This site on the outer-membrane lipoprotein LolB posed a problem of mixed chemistry. Nonpolar valine and leucine side chains on its strands lay beside loops bearing small, polar and acidic residues, so a binder had to cover a greasy patch while accommodating the charges and backbone groups around it.

Target sequence: MKRLLLVVLTSSWLVACSSVPEPTTHTTVAAAAINGQQQQLQQLDQWRLRGQMALFDLRQDDRHGLYIDWFYSAELLTMRFSHPLRGTIARLEQRKGYAELIDDDDNRYYGRNAQELLLKYFNIDLPVDMLNSVVMGKQLPTMAETKYQLQATDTQQLALLSDFVMVAADQLWNAQLRQYQPVNGIYVPHSIDLTAQTWRLKLKVSEWKF

Starting minibinder: SIAESRENKRLAQLVFRYHYEYARSAAKGGAALREIDRIRAEFERALAALPPDASREQIIAVLVEYVKKLWQVLENQ

Predicted structure:
Amino acid sequence: MKRLLLVVLTSSWLVACSSVPEPTTHTTVAAAAINGQQQQLQQLDQWRLRGQMALFDLRQDDRHGLYIDWFYSAELLTMRFSHPLRGTIARLEQRKGYAELIDDDDNRYYGRNAQELLLKYFNIDLPVDMLNSVVMGKQLPTMAETKYQLQATDTQQLALLSDFVMVAADQLWNAQLRQYQPVNGIYVPHSIDLTAQTWRLKLKVSEWKF
Amino acid sequence: SIAESRENKRLAQLVFRYHYEYARSAAKGGAALREIDRIRAEFERALAALPPDASREQIIAVLVEYVKKLWQVLENQ
């Protein structure tokens, strides 16, 4: 694990105590409400988010906070990690079969995908492929115990994915997606909280673009 | 407790079922389907072989091991 990333990631401002009321969630909802939301998400070819990420190493009782700039499309994934006072710490790019990590010393590392590079060079084993779908609220067929928030719109009722359980990156993840807000008429979560046996990730989104 | 362990095993079986059904839907041929079904049978035996008071961590480790085997079949086809 790169010591500089760990040192820069220690911040308490990314784990603010939530005073936002918990939404009502439902296990049984109309399939049309689920499909209405999921079809809108499936039409997006690409997205970008900016936000604050808190990453907890639960075995070491360590906490790391950073800003993230995250772009995703079918052909390109980029992630930029930064500290508010020290600037860019790392940049990650992934294409089909090829990934590159650039650290804060301008060292370049190559691999097959982003998850491999994060694990090898940062000792962080995050389920990147799952995250690319679930941060915007896309449902995957491998999700169990799904729950939804109901959202009325001018034309229909939507069911927004709010909770699920899934295996990814050799762990069982429990997920909560909260603070859904419309962006260009599509509801996306602004609070993503994922917990597994050895990791917890909290992402607060300040900006979605798509 | 035995009650907690029983509930954790039910959760593991439910989670595994979703991964198993996905793996079958993504399989490209009969060899992959047979291996996926063999992995399911092995998972059920491994889960049943755990003590009745097996910890949550023990149960999750079995779940993760066998889900990983499902993904390996899909990667190798």

The 77-residue binder faced the site with helices 1 and 3. All structures were modeled, so every effect on binding is a prediction rather than a measurement. Each trial was built on and compared with the reference, meaning the best design up to that point.

## Trial 1: R56V/K68E

On helix 3, Arg56 grazed target Asn174, and Lys68 formed a salt bridge with target Asp170. R56V/K68E was predicted to be very harmful. No reliable complex emerged. Placing a carboxylate beside Asp170 plausibly caused repulsion, although neither mutation was tested alone.

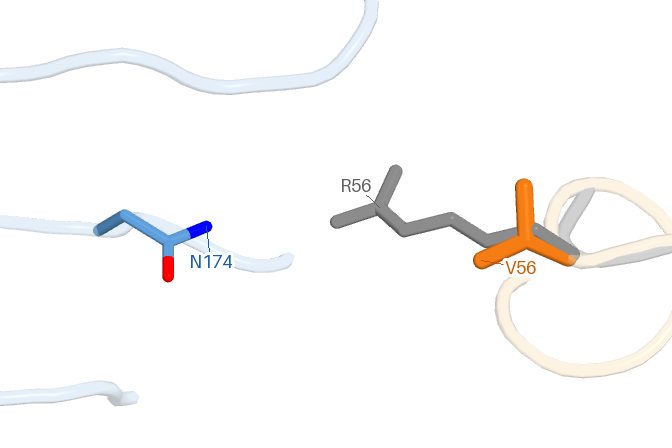
R56V overlaid on the reference pose near target Asn174, with the old side chain gray, the new one orange and target residues blue. Here and below, any dashes link polar atoms that lie close in one sampled model; the text goes by what most predictions agree on, which may be fewer bonds.

## Trial 2: Y18F/R56L

Tyr18 on helix 1 lay against target Thr142, Met143 and Ala144, while Arg56 only brushed target Asn174. With Y18F/R56L, predicted affinity decreased sharply. The binder could not be placed with confidence, and the effects of losing the hydroxyl and the charge could not be separated.

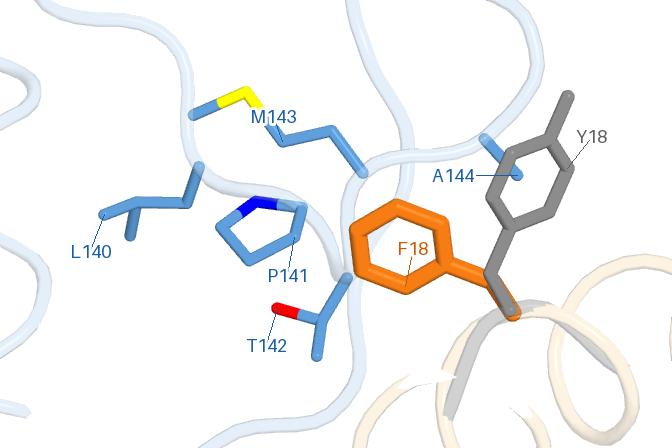
Y18F overlaid on the reference pose beside target Leu140 through Ala144.

## Trial 3: V67I/K68Y

V67I/K68Y enlarged a valine touching target Val167 and replaced the lysine paired with target Asp170. Predicted affinity decreased greatly, and the binding geometry was uncertain. Tyrosine cannot form the salt bridge, which may explain the loss, though isoleucine could also have crowded the interface.

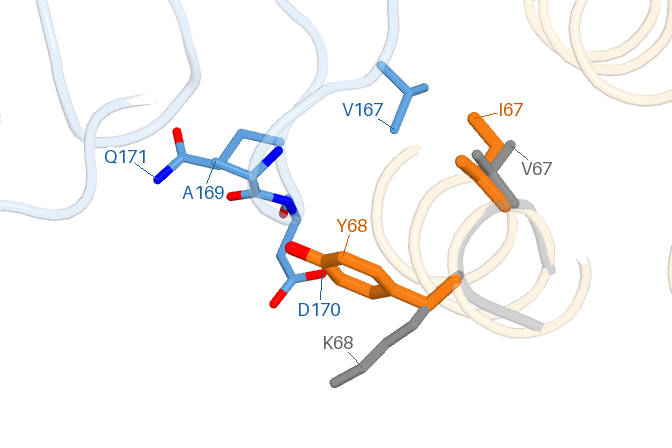
V67I/K68Y overlaid on the reference pose near target Val167, Ala169, Asp170 and Gln171.

## Trial 4: H19Y/I60A

His19 touched target Thr142 and Val167 and hydrogen-bonded to the latter's backbone, while Ile60 met target Leu172 and Gln197. H19Y/I60A was predicted to be strongly harmful, leaving no dependable pose. Tyrosine was perhaps too long to preserve that bond, and alanine too short to cover Leu172.

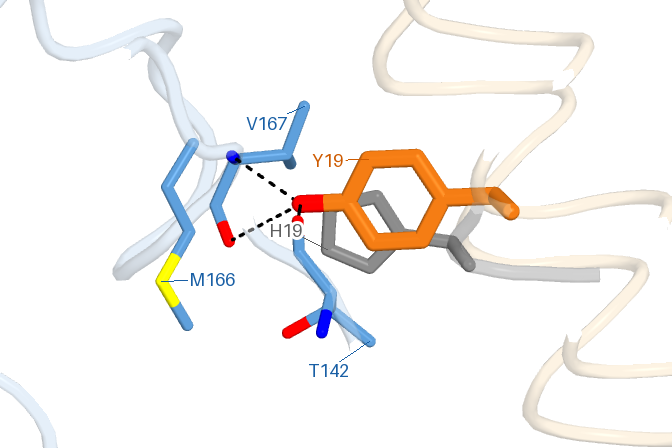
H19Y with target Thr142, Met166 and Val167.

## Trial 5: L11N

Leu11 on helix 1 rested against target Glu145. L11N alone produced a large decrease in predicted affinity. No trustworthy contacts could be read. Asparagine offers less nonpolar surface and favors helices less than leucine, and either property could have mattered.

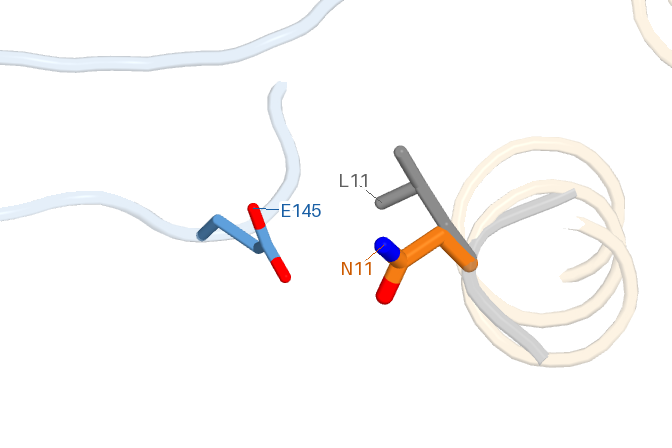
L11N overlaid on the reference pose beside target Glu145.

## Trial 6: L63F/V67L

Leu63 covered target Val167 and Leu172, and Val67, one turn along helix 3, shared the Val167 contact. L63F/V67L was predicted to be very harmful, with no convincing bound arrangement. Both replacements were nonpolar but larger, suggesting limited room at one or both positions.

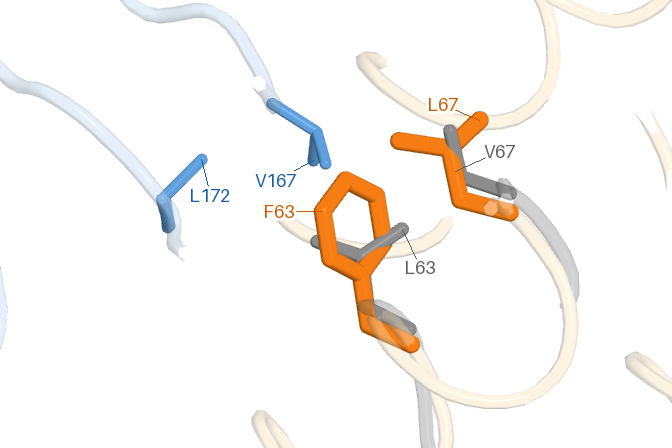
L63F/V67L overlaid on the reference pose at target Val167 and Leu172.

## Trial 7: I60L

I60L exchanged the isoleucine against target Leu172 and Gln197 for its isomer. Predicted affinity increased greatly, and this variant became the reference. Leu60 touched the same two residues, so the contacts did not explain the gain. Leucine branches farther from the backbone, which may have suited both the helix and the target surface.

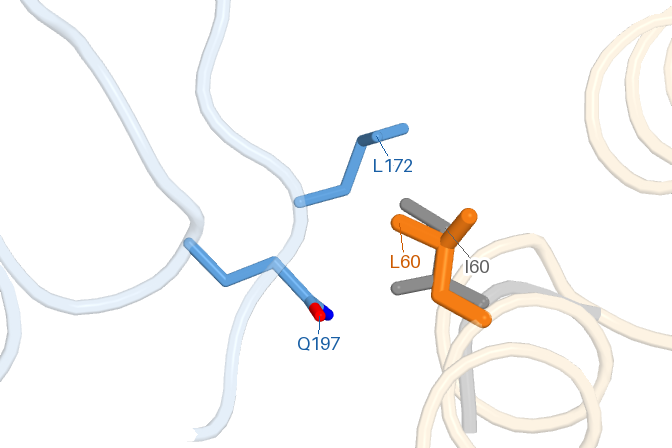
I60L with target Leu172 and Gln197.

## Trial 8: Y22V/W71F

In the I60L reference, Tyr22 lay on target Pro141 and Thr142, and Trp71 on target Val167, Ala168 and Ala169. Y22V/W71F was predicted to be severely harmful. The model gave no reliable placement, possibly because the smaller side chains left too much of these surfaces uncovered.

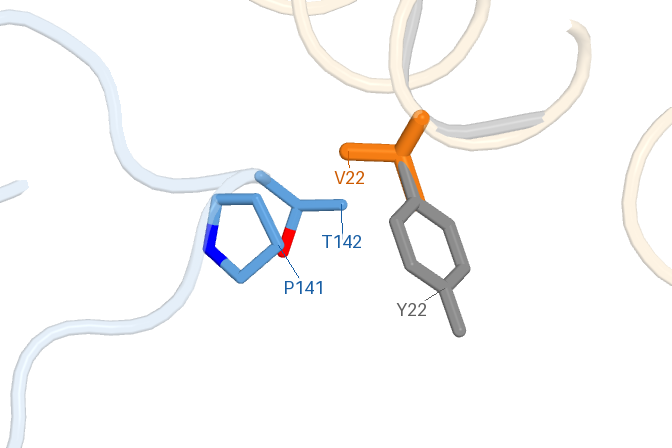
Y22V overlaid on the reference pose near target Pro141 and Thr142.

## Trial 9: Y22D/W71L

Y22D/W71L replaced the same aromatics, which covered target Pro141 and Thr142 and target Val167 through Ala169, respectively. Predicted affinity decreased steeply, and the pose was unresolved. Aspartate seemed a poor partner for a proline ring, but losing the broad tryptophan might have mattered as much.

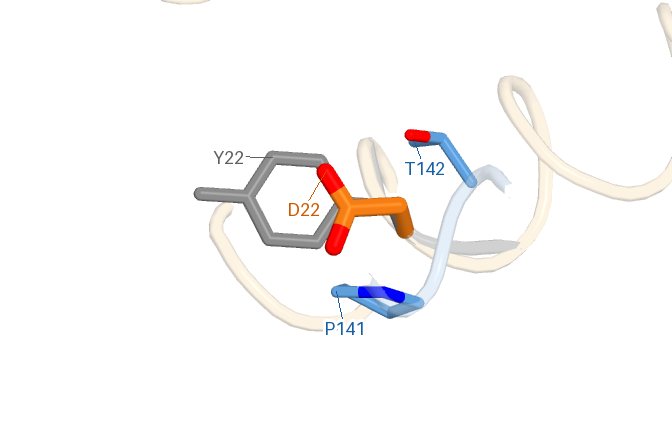
Y22D overlaid on the reference pose near target Pro141 and Thr142.

## Trial 10: V15G

Val15 on helix 1 contacted target Leu172. Removing its side chain with V15G was predicted to be highly harmful. No credible complex formed in the model. Glycine probably left a gap over the nonpolar patch and may also have loosened the helix.

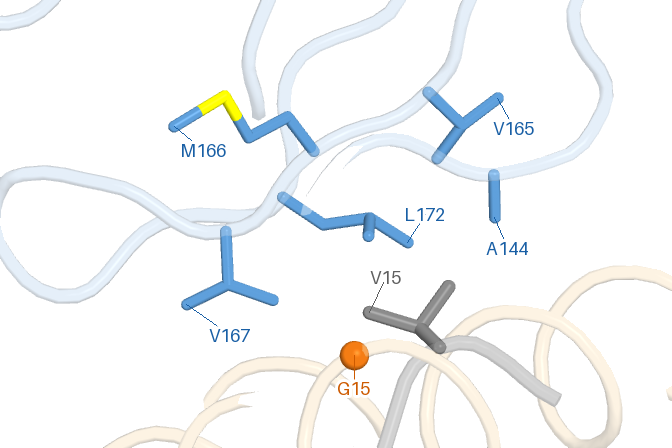
V15G with target Ala144, Val165 through Val167, and Leu172.

## Trial 11: V15M

V15M put a longer, flexible side chain in place of the valine touching target Leu172. The decrease in predicted affinity was large, and the binder's position was uncertain. Together with V15G, this suggested a space fitted to a compact nonpolar residue.

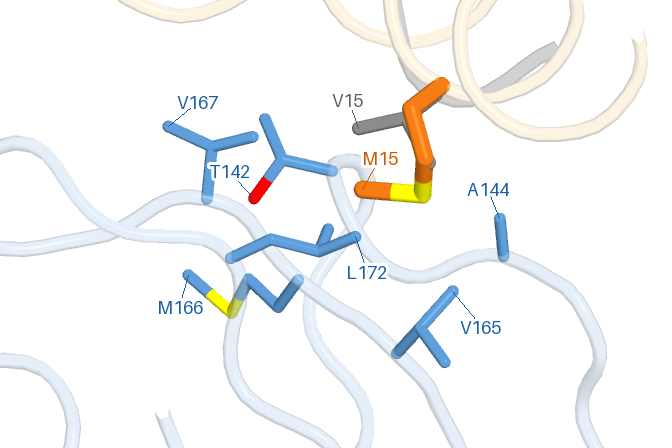
V15M with target Thr142, Ala144, Val165 through Val167, and Leu172.

## Trial 12: Y18V/Y22S

Between them, Tyr18 and Tyr22 covered the target loop from Pro141 to Ala144. Y18V/Y22S was predicted to be harmful. Val18 still touched target Thr142 and Ala144, but Ser22 scarcely reached the loop. Elsewhere, binder His19 lost its backbone hydrogen bond and Leu60 its contact with target Gln197, so thinner packing may have let the binder shift.

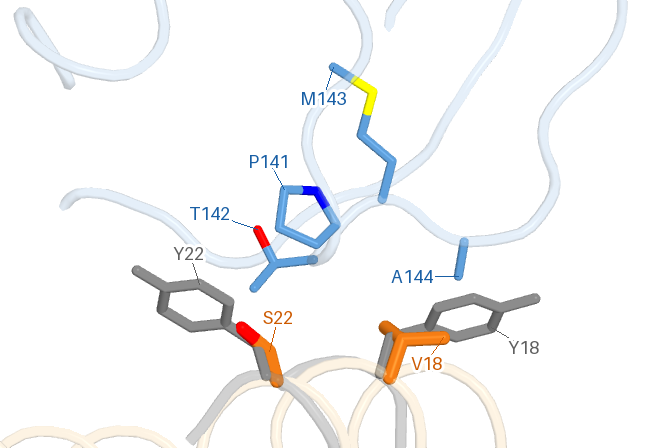
Y18V/Y22S beside target Pro141 through Ala144.

## Trial 13: H19I/L60V

His19 supplied the hydrogen bond to the backbone of target Val167, and Leu60 reached target Leu172 and Gln197. H19I/L60V decreased predicted affinity sharply. Ile19 retained contact with target Thr142 and Val167 without the bond, and Val60 reached only Leu172. Binder Leu14 and Tyr18 also lost touch with target Ala144 and Thr142, respectively. The missing bond, the shorter reach or both probably unsettled the fit.

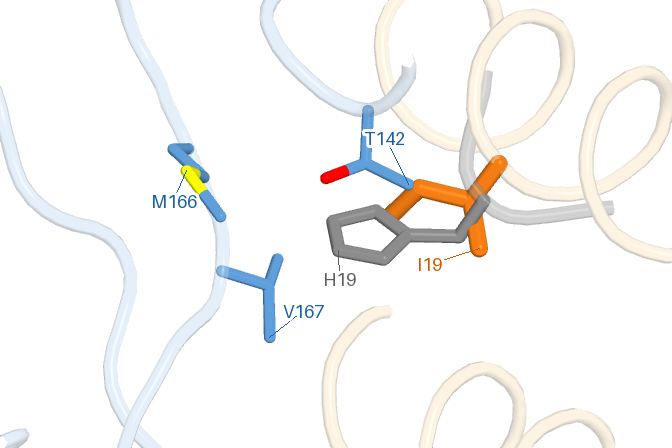
H19I with target Thr142, Met166 and Val167.

## Trial 14: Y18N

Tyr18 spanned target Thr142, Met143 and Ala144. Y18N was predicted to be harmless, leaving affinity about unchanged, and was not carried forward. Asn18 touched target Thr142 and hydrogen-bonded to the backbone of Met143, while binder Glu75 gained a salt bridge with target Arg112. These polar contacts may have offset the lost packing, or the ring may have contributed little.

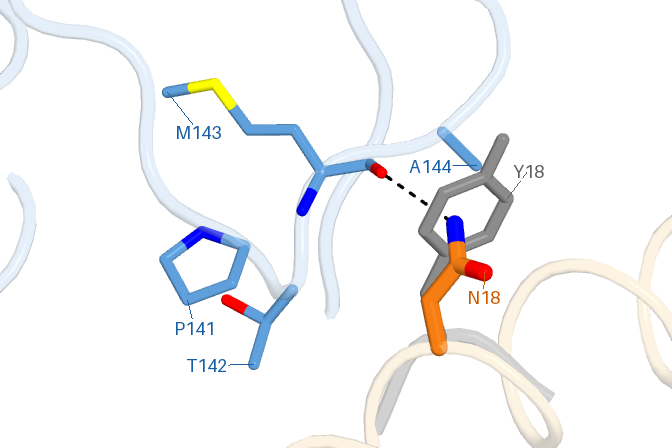
Y18N beside target Pro141 through Ala144.

## Trial 15: L14R/Y18A

Leu14 touched target Ala144, next to where Tyr18 lay along the same target loop. L14R/Y18A was predicted to be helpful, and both mutations joined I60L in the reference. Arg14 lay against target Glu145 and formed a salt bridge with it, while Ala18 touched only target Thr142. The charge pair was a plausible source of the gain, although neither mutation was isolated.

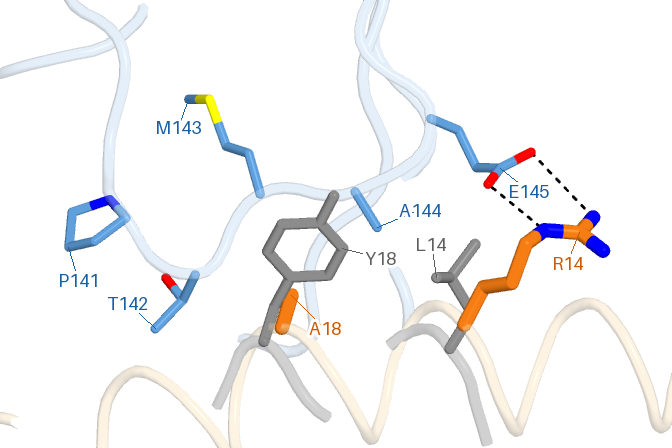
L14R/Y18A beside target Pro141 through Glu145.

## Trial 16: L60Y/V64R

Leu60 sat against target Leu172 and Gln197, and Val64 against target Asp170 and Gln171. Predicted affinity decreased with L60Y/V64R. Tyr60 kept only the Leu172 contact. Arg64 retained the valine's partners and added hydrogen bonds to target Gln197 and the Asp170 backbone. Those bonds apparently did not repay the cost of fitting bulkier groups or stripping water from them.

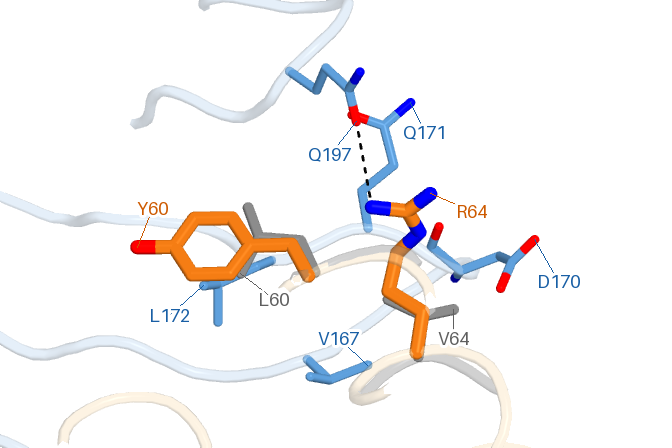
L60Y/V64R with target Val167, Asp170, Gln171, Leu172 and Gln197.

## Trial 17: V15F/A18I

Val15 met target Leu172, and Ala18 met target Thr142. Enlarging both with V15F/A18I was predicted to be very harmful, and no pose could be trusted. Crowding by phenylalanine would agree with the V15M result, though isoleucine may have contributed.

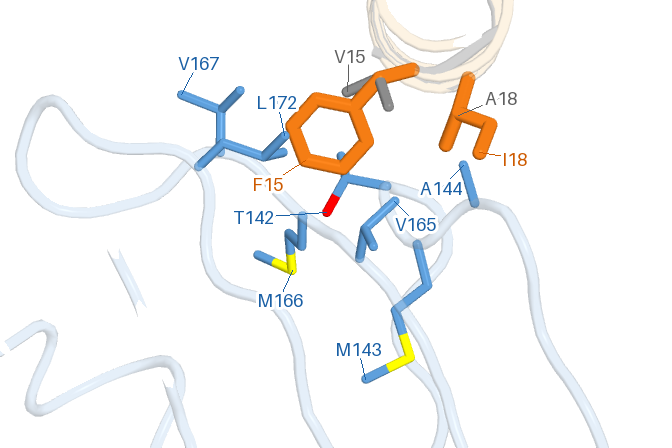
V15F/A18I overlaid on the reference pose near target Thr142 through Ala144, Val165 through Val167, and Leu172.

## The resulting design

The best-ranked variant was L14R/Y18A/I60L, from trial 15. Its interface was modeled with confidence, and its predicted affinity was far above that of the starting design.

Final sequence: SIAESRENKRLAQRVFRAHYEYARSAAKGGAALREIDRIRAEFERALAALPPDASREQILAVLVEYVKKLWQVLENQ

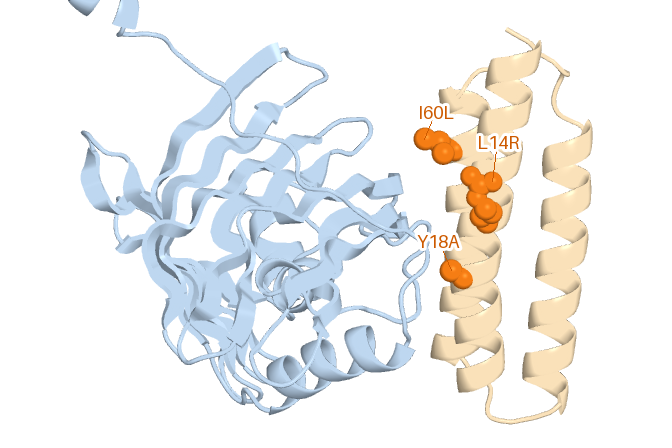
The whole final complex, with the target pale blue, the binder pale orange and the side chains changed by L14R/Y18A/I60L as orange spheres.

The predictions favored a closely fitted aliphatic core over target Val167 and Leu172, made of binder Val15, Leu60, Leu63 and Val67, with Val64 alongside. Single mutations gave the clearest evidence: valine was preferred to glycine or methionine at position 15, leucine to isoleucine at 60, and, beside target Glu145, leucine to asparagine at 11.

Around that core, the favored binder placed Arg14 and Lys68 opposite target Glu145 and Asp170, offered a hydrogen bond from His19 to the backbone of target Val167, and kept the aromatics Tyr22 and Trp71. These preferences were less certain because they rested on paired mutations. Binder position 18 was more permissive, accepting asparagine alone or alanine together with Arg14. The predictions argued against hollowing out the core or adding aromatic bulk to it, shrinking Tyr22 and Trp71 together, and giving up the hydrogen bond at position 19 or the positive charge at 68.